# Mutating a minibinder against an Imm33 domain protein

Target, a bacterial immunity protein with an Imm33 domain: MAKKFRLKAEDIKPLATGRGACFATDMITCNGKLVGFMYREAPDGPEDSGWRFMAGLEDQDYMDDPANHDVYDVNTIANYDPSIVPLLDEPEGSVFERTPGTKNFRPVTDWAPPED

Starting minibinder: QDPQRVSLEELARFMGKWLRRYRRANGNLSESDDYTEEEIRAVLMLKLERFARRYYEYYFEPRGLRRR

Modelled complex:
């Protein structure tokens, strides 16, 4: 089933190219929400940036449905929310949460993605 | 294939560690990196399930809310 992306592919600009791929929820790419929570874990392959992006609005039932997620080039997600770009070089293990209503992210220091 | 999503070849490179693990667990001893679409999609589903679980650990477990 084709997703209803908010951006057209032709409008994707080179904001963060050459950074591999990532997971993101459909709230970002289909529902116009900004990234509210992002973390970087160990890559699972040579094209995996390790980044995972969520709007921070997803409830458990939304997250449990695989159809609400996908793999994207990091540059694609940067086009949906350019505020992530300054953080994309942060090391594996980094965790950020958006301060609601702003363009600013705060480091999350009391949680880390589990090791495999 | 949707132009905003990565290709099957890119998915295989995205999940290479998990694809090798998947083949080993299923008794496939092939050393080839030519994964079938079936293998790629099966491993993608496993990875998406893990992605969902990590969000649950961040938002729900610390707040003591919904368990299931």
């Amino acid at each position: 089933m084709a997703k209803k992306f908010r951006l057209k592919a032709e409008d994707i600009k080179p904001l963060a190219t050459g950074r591999g791929a990532c997971f993101a929820t459909d709230m970002i790419t289909c529902n116009g929400k900004l990234v509210g929570f992002m973390y970087r874990e160990a890559p699972d392959g040579p094209e995996d940036s390790g980044w995972r992006f969520m709007a921070g609005l997803e409830d458990q039932d939304y997250m449990d449905d695989p159809a609400n997620h996908d793999v994207y080039d990091v540059n694609t997600i940067a086009n949906y929310d350019p505020s992530i770009v300054p953080l994309l070089d942060e090391p594996e293990g980094s965790v950020f949460e958006r301060t609601p209503g702003t363009k600013n992210f705060r480091p999350v220091t009391d949680w880390a993605p589990p090791e495999d | 294939q949707d132009p905003q999503r990565v290709s099957l070849e890119e998915l295989a490179r995205f999940m290479g560690k998990w694809l090798r693990r998947y083949r080993r667990a299923n008794g496939n001893l092939s050393e080839s990196d030519d994964y079938t679409e079936e293998e790629i999609r099966a491993v993608l589903m496993l990875k998406l399930e893990r992605f969902a679980r990590r969000y649950y650990e961040y938002y729900f477990e610390p707040r003591g809310l919904r368990r299931r």

The target site spans strands carrying F23, F37, Y39, R52 and V71, bordered by acidic loop residues such as D44 and E47. The 68-residue binder meets it with an N-terminal loop and two helices.

All structures and changes in binding here are predicted, not measured. Each mutant is built on the best design so far and compared with it, and its mutations are kept only if it scores better.

## 1. R5K, F51W, Y56H, E57I

Problem: What happens when R5K in the N-terminal loop joins F51W, Y56H and E57I in helix 2?

Solution: Predicted binding hardly changes. Binder K5 preserves the salt bridge to target D70, and W51 adds a hydrogen bond to target Y39. Binder Y55 and Y58 lose their hydrogen bonds, so gains and losses may cancel.

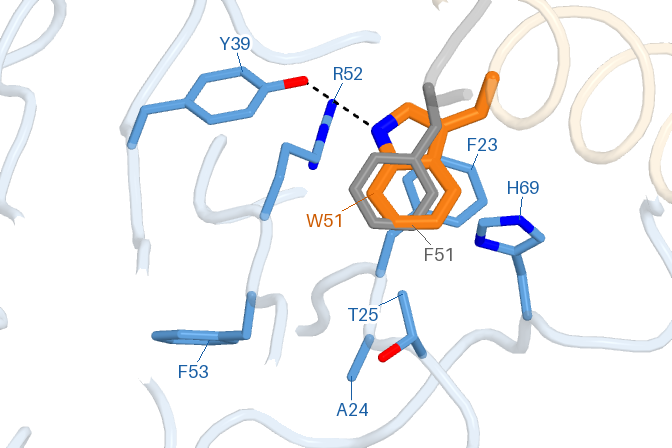
F51W, with the old side chain gray, the new one orange and target residues, including F23, Y39 and R52, blue. These views use one predicted model apiece and draw its polar contacts as dashes; the description keeps to bonds found in a majority of the models.

## 2. K47R

Problem: How does K47R, in helix 2, fare?

Solution: It scores about the same. Arginine keeps the salt bridge to target D44 and also reaches E41, but its positive charge still lies near target R52, possibly offsetting the gain.

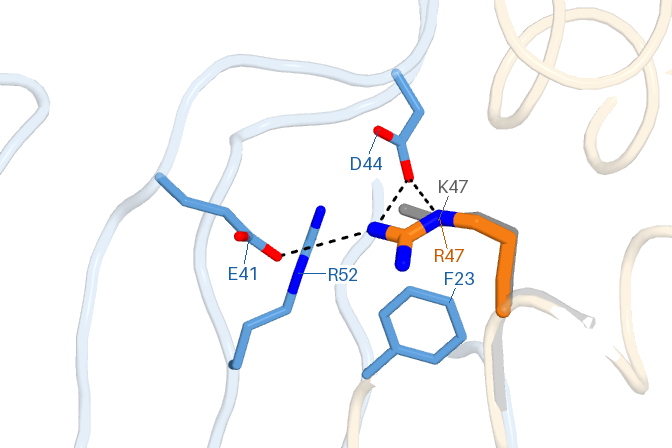
K47R beside target F23, E41, D44 and R52.

## 3. Y55L

Problem: What follows when Y55L removes a ring from helix 2?

Solution: Expected affinity holds steady. Leucine gives up the hydrogen bond to target E58, but stays against F37 and M54 and reaches Y39 and W111. Hydrophobic contact seems sufficient here.

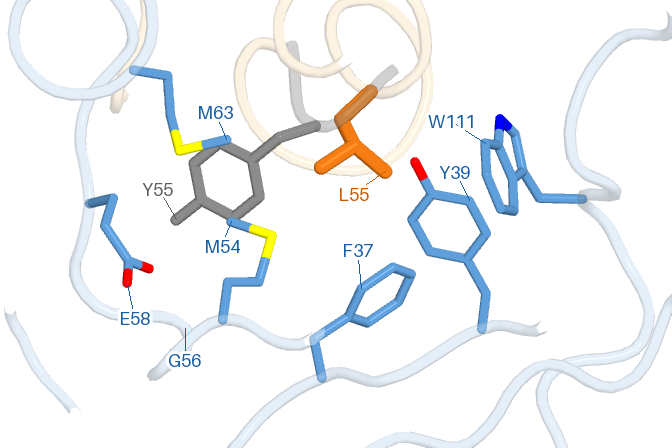
Y55L among target F37, Y39, M54, E58 and W111.

## 4. F14M, M15N, G16H, F51W

Problem: What do F14M, M15N and G16H in helix 1 do alongside F51W?

Solution: They are expected to hurt. The mutant cannot be placed reliably on the target, so contacts offer no explanation. Losing the F14 ring, which lies against target F23 and V71, is one possible cause.

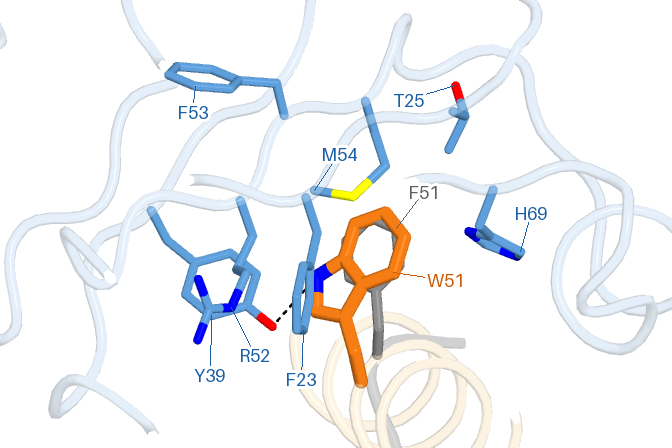
F51W with target F23, Y39, R52 and H69.

## 5. E10R

Problem: E10R reverses a charge in helix 1. What is the effect?

Solution: It is expected to enhance affinity and is carried forward. Glutamate only grazes the like-charged target E47, whereas arginine forms salt bridges with E47 and D73. Matching this acidic patch probably explains the gain.

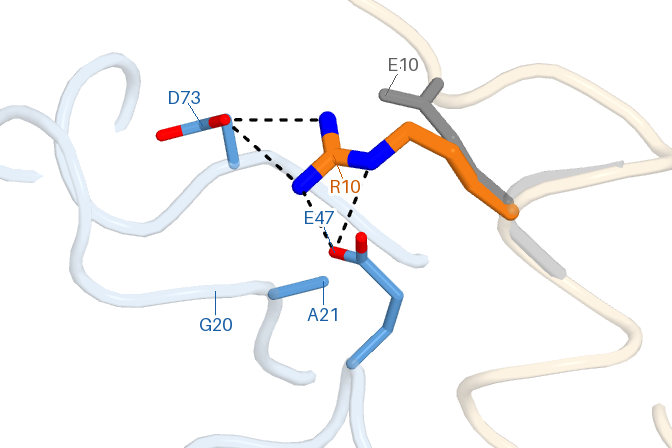
E10R near target E47 and D73.

## 6. R54Y

Problem: How does R54Y, in helix 2, compare?

Solution: It scores below the best design so far. Tyrosine adds contact with target W111 but forfeits the salt bridges to E41 and D116, apparently a poor trade in this design.

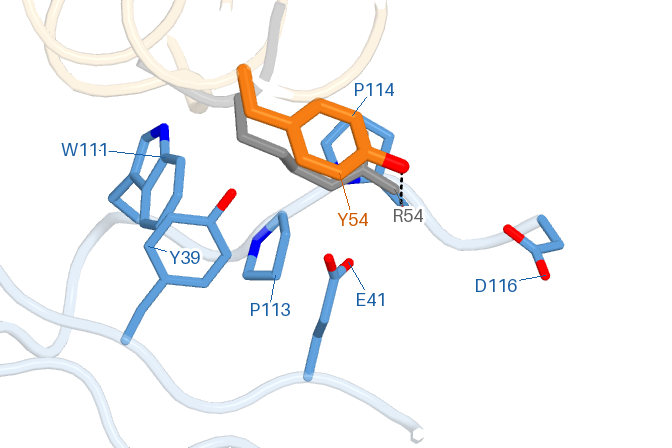
R54Y among target Y39, E41, W111, P114 and D116.

## 7. F14S

Problem: What does F14S do in helix 1?

Solution: It is expected to reduce affinity sharply. Phenylalanine nestles against target A21, C22, F23, E47, D48 and V71, while serine reaches only the acidic pair and loses the backbone hydrogen bond to target G45. The ring likely anchors helix 1 by covering nonpolar surface.

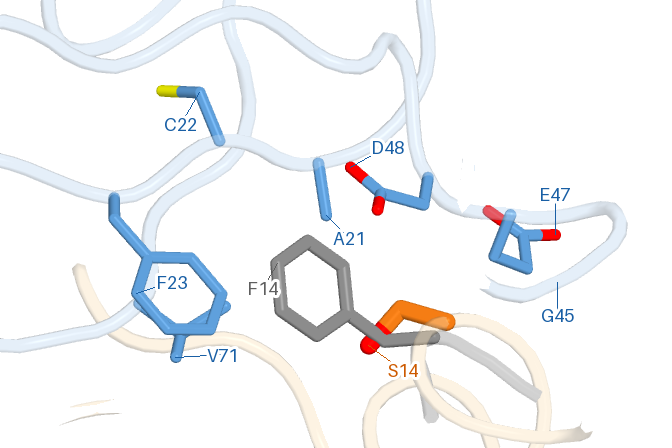
F14S with target A21, C22, F23, D48 and V71.

## 8. K17R

Problem: Does K17R, in helix 1, make a difference?

Solution: Little change is predicted. The backbone hydrogen bond to target D44 stays, and salt bridges form with D44 and D116. Such pairs may gain little because charged groups must shed water to meet.

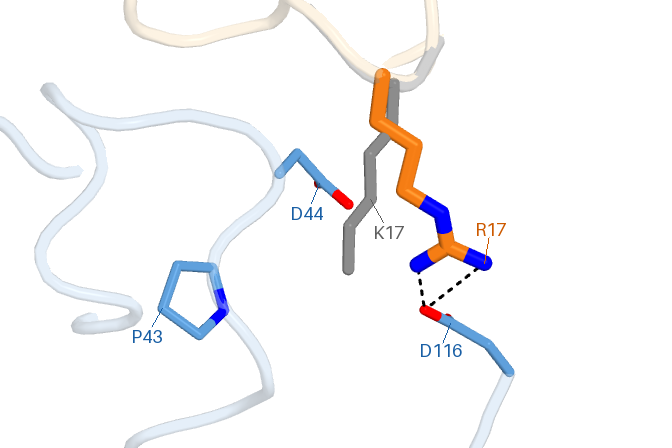
K17R beside target P43, D44 and D116.

## 9. D2Y

Problem: What comes of D2Y in the N-terminal loop?

Solution: The mutant roughly ties with the best design so far. Contact shifts from target F5 to A9, seemingly an even exchange.

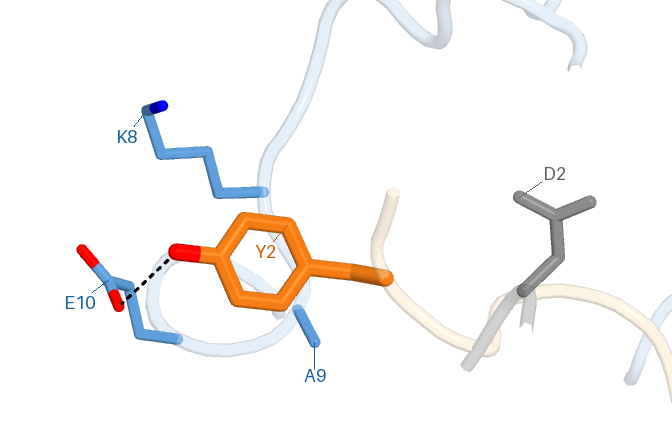
D2Y near target K8, A9 and E10, with the old binder laid onto the new pose.

## 10. L48K

Problem: L48K puts a charge into helix 2. How does it fare?

Solution: It is expected to help, and it joins E10R. Like leucine, lysine rests against target F23, P66 and H69, but it also hydrogen-bonds to the backbone of P66 and H69. Its hydrocarbon stem appears to do leucine's job while its amine satisfies carbonyl oxygens.

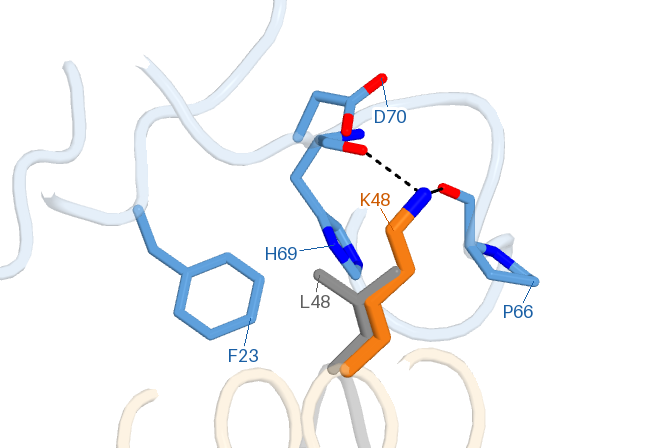
L48K with target F23, P66, H69 and D70.

## 11. Q4I, R13K, F14Y, E57R

Problem: What results from Q4I in the N-terminal loop plus R13K, F14Y and E57R in the helices?

Solution: The set is expected to reduce affinity. Binder I4 loses glutamine's hydrogen bonds to target L7 and Y80, and K13 loses the salt bridge to target E47. Binder Y14 keeps the ring's contacts and adds hydrogen bonds, while R57 stays peripheral. No single mutation can be blamed.

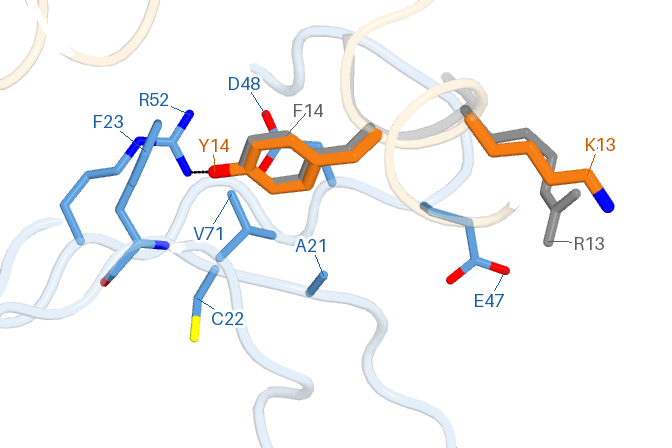
F14Y and R13K with target F23, E47, R52 and V71.

## 12. R13L, Y56E, E57D, F60R

Problem: How does R13L in helix 1 combine with Y56E, E57D and F60R in helix 2?

Solution: The mutant scores about level. Binder L13 loses the salt bridge to target E47 but keeps the backbone hydrogen bond and reaches P46. Binder E56 still meets target Q60, D57 stays marginal and R60 loses steady contact, suggesting tolerant positions.

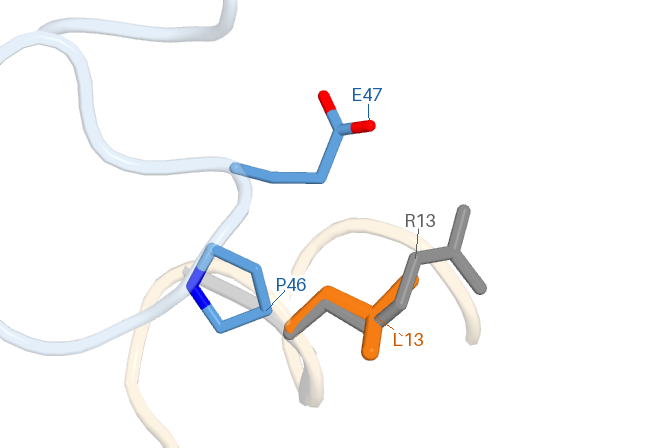
R13L beside target P46 and E47.

## 13. F14H, F51M, R54Y, F60A

Problem: What happens with F14H, F51M, R54Y and F60A, spread over both helices?

Solution: They are expected to hurt greatly. Binder H14 loses target C22 and E47, and M51 loses target T25, M54 and M63. Binder Y54 drops the salt bridge to target D116, and A60 scarcely reaches the surface. Thinner packing overall may be responsible.

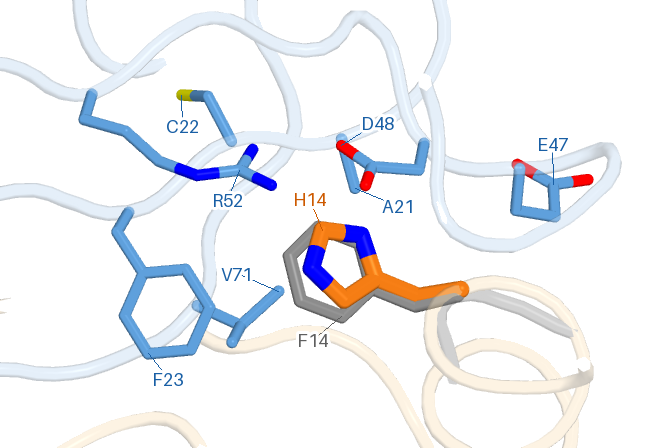
F14H among target A21, C22, F23 and V71.

## 14. F14N, M15N, R50D, Y58F

Problem: How do F14N and M15N in helix 1 fare with R50D and Y58F in helix 2?

Solution: The mutant scores far below the best design so far. Binder N14 leaves the nonpolar patch, while N15 remains marginal. Binder D50 loses the salt bridges to target E41 and D116, and F58 cannot hydrogen-bond to target E97. Given F14S, position 14 probably contributes.

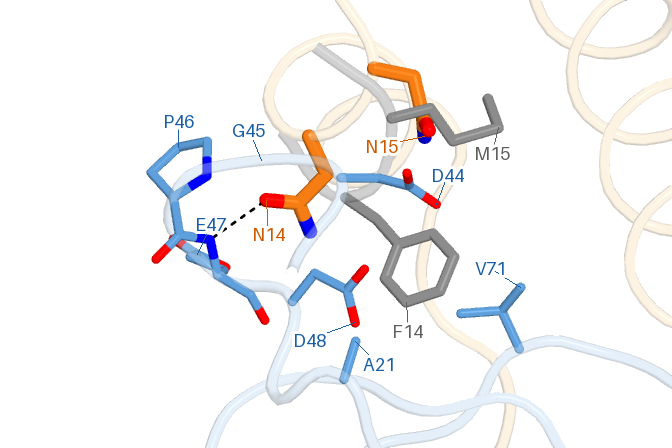
F14N and M15N near target D44, G45, E47 and V71.

## 15. K17W, K47R, F51I, R54Y

Problem: What does K17W in helix 1 do with K47R, F51I and R54Y in helix 2?

Solution: The mutant scores above the best design so far, and all four mutations are kept. Binder W17 lies along the target loop from P43 to P46, and R47 retains the salt bridge to target D44. The smaller I51 holds target F23 and R52, while Y54 trades target D116 for W111 and P113.

Alone in earlier designs, K47R is neutral and R54Y unfavorable. The gain might therefore come from W17, I51 or the combination.

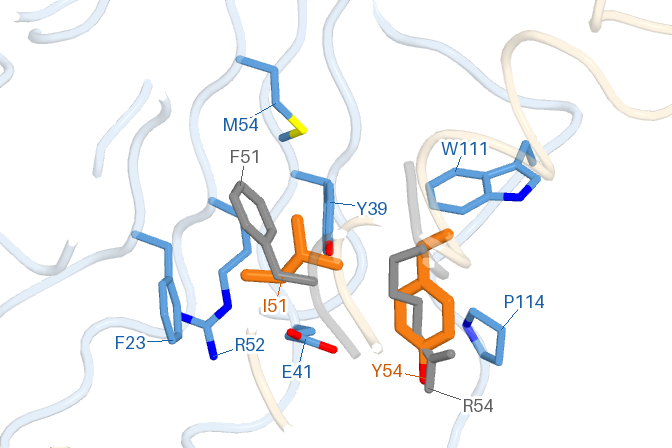
F51I and R54Y with target F23, Y39, R52, W111 and P114.

## 16. W18S

Problem: What is the effect of W18S in helix 1?

Solution: It is expected to reduce affinity. Serine hydrogen-bonds to target D44 but no longer covers it, and binder M15 and W17 lose contact with target D44 and P46, respectively. Tryptophan's bulk may seat the helix against this loop.

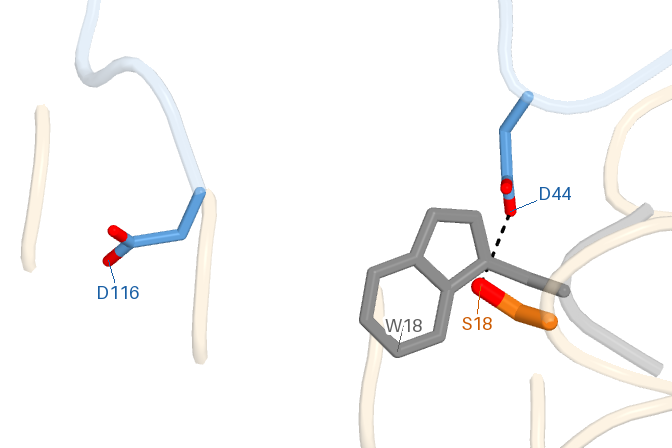
W18S near target D44 and D116.

## What this target wants

The best design overall, mutant 15, carries E10R, K17W, K47R, L48K, F51I and R54Y. It scores far above the start, with a confidently predicted interface.

Final sequence: QDPQRVSLERLARFMGWWLRRYRRANGNLSESDDYTEEEIRAVLMLRKERIARYYYEYYFEPRGLRRR

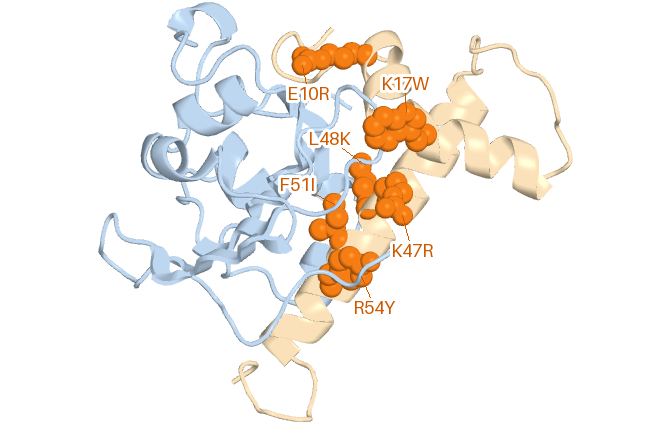
The final complex, with the target pale blue, the binder pale orange and side chains that differ from the start as orange spheres.

In helix 1, the predictions favor phenylalanine at 14 against target F23 and V71, arginine at 10 facing target E47 and D73, and a bulky tryptophan at 18 on target D44. Tryptophan at 17 extends that contact, though it is never tested alone.

In helix 2, they favor lysine at 48, which combines nonpolar contact with hydrogen bonds to the target backbone. The best design also has positive charges at 47 and 50 facing target D44 and E41, and hydrophobic or aromatic side chains at 51, 54, 55 and 58.

The predictions argue against small polar residues at 14 or 18, glutamate at 10, and R54Y on its own. Extra salt bridges do not always help, as K17R and K47R illustrate.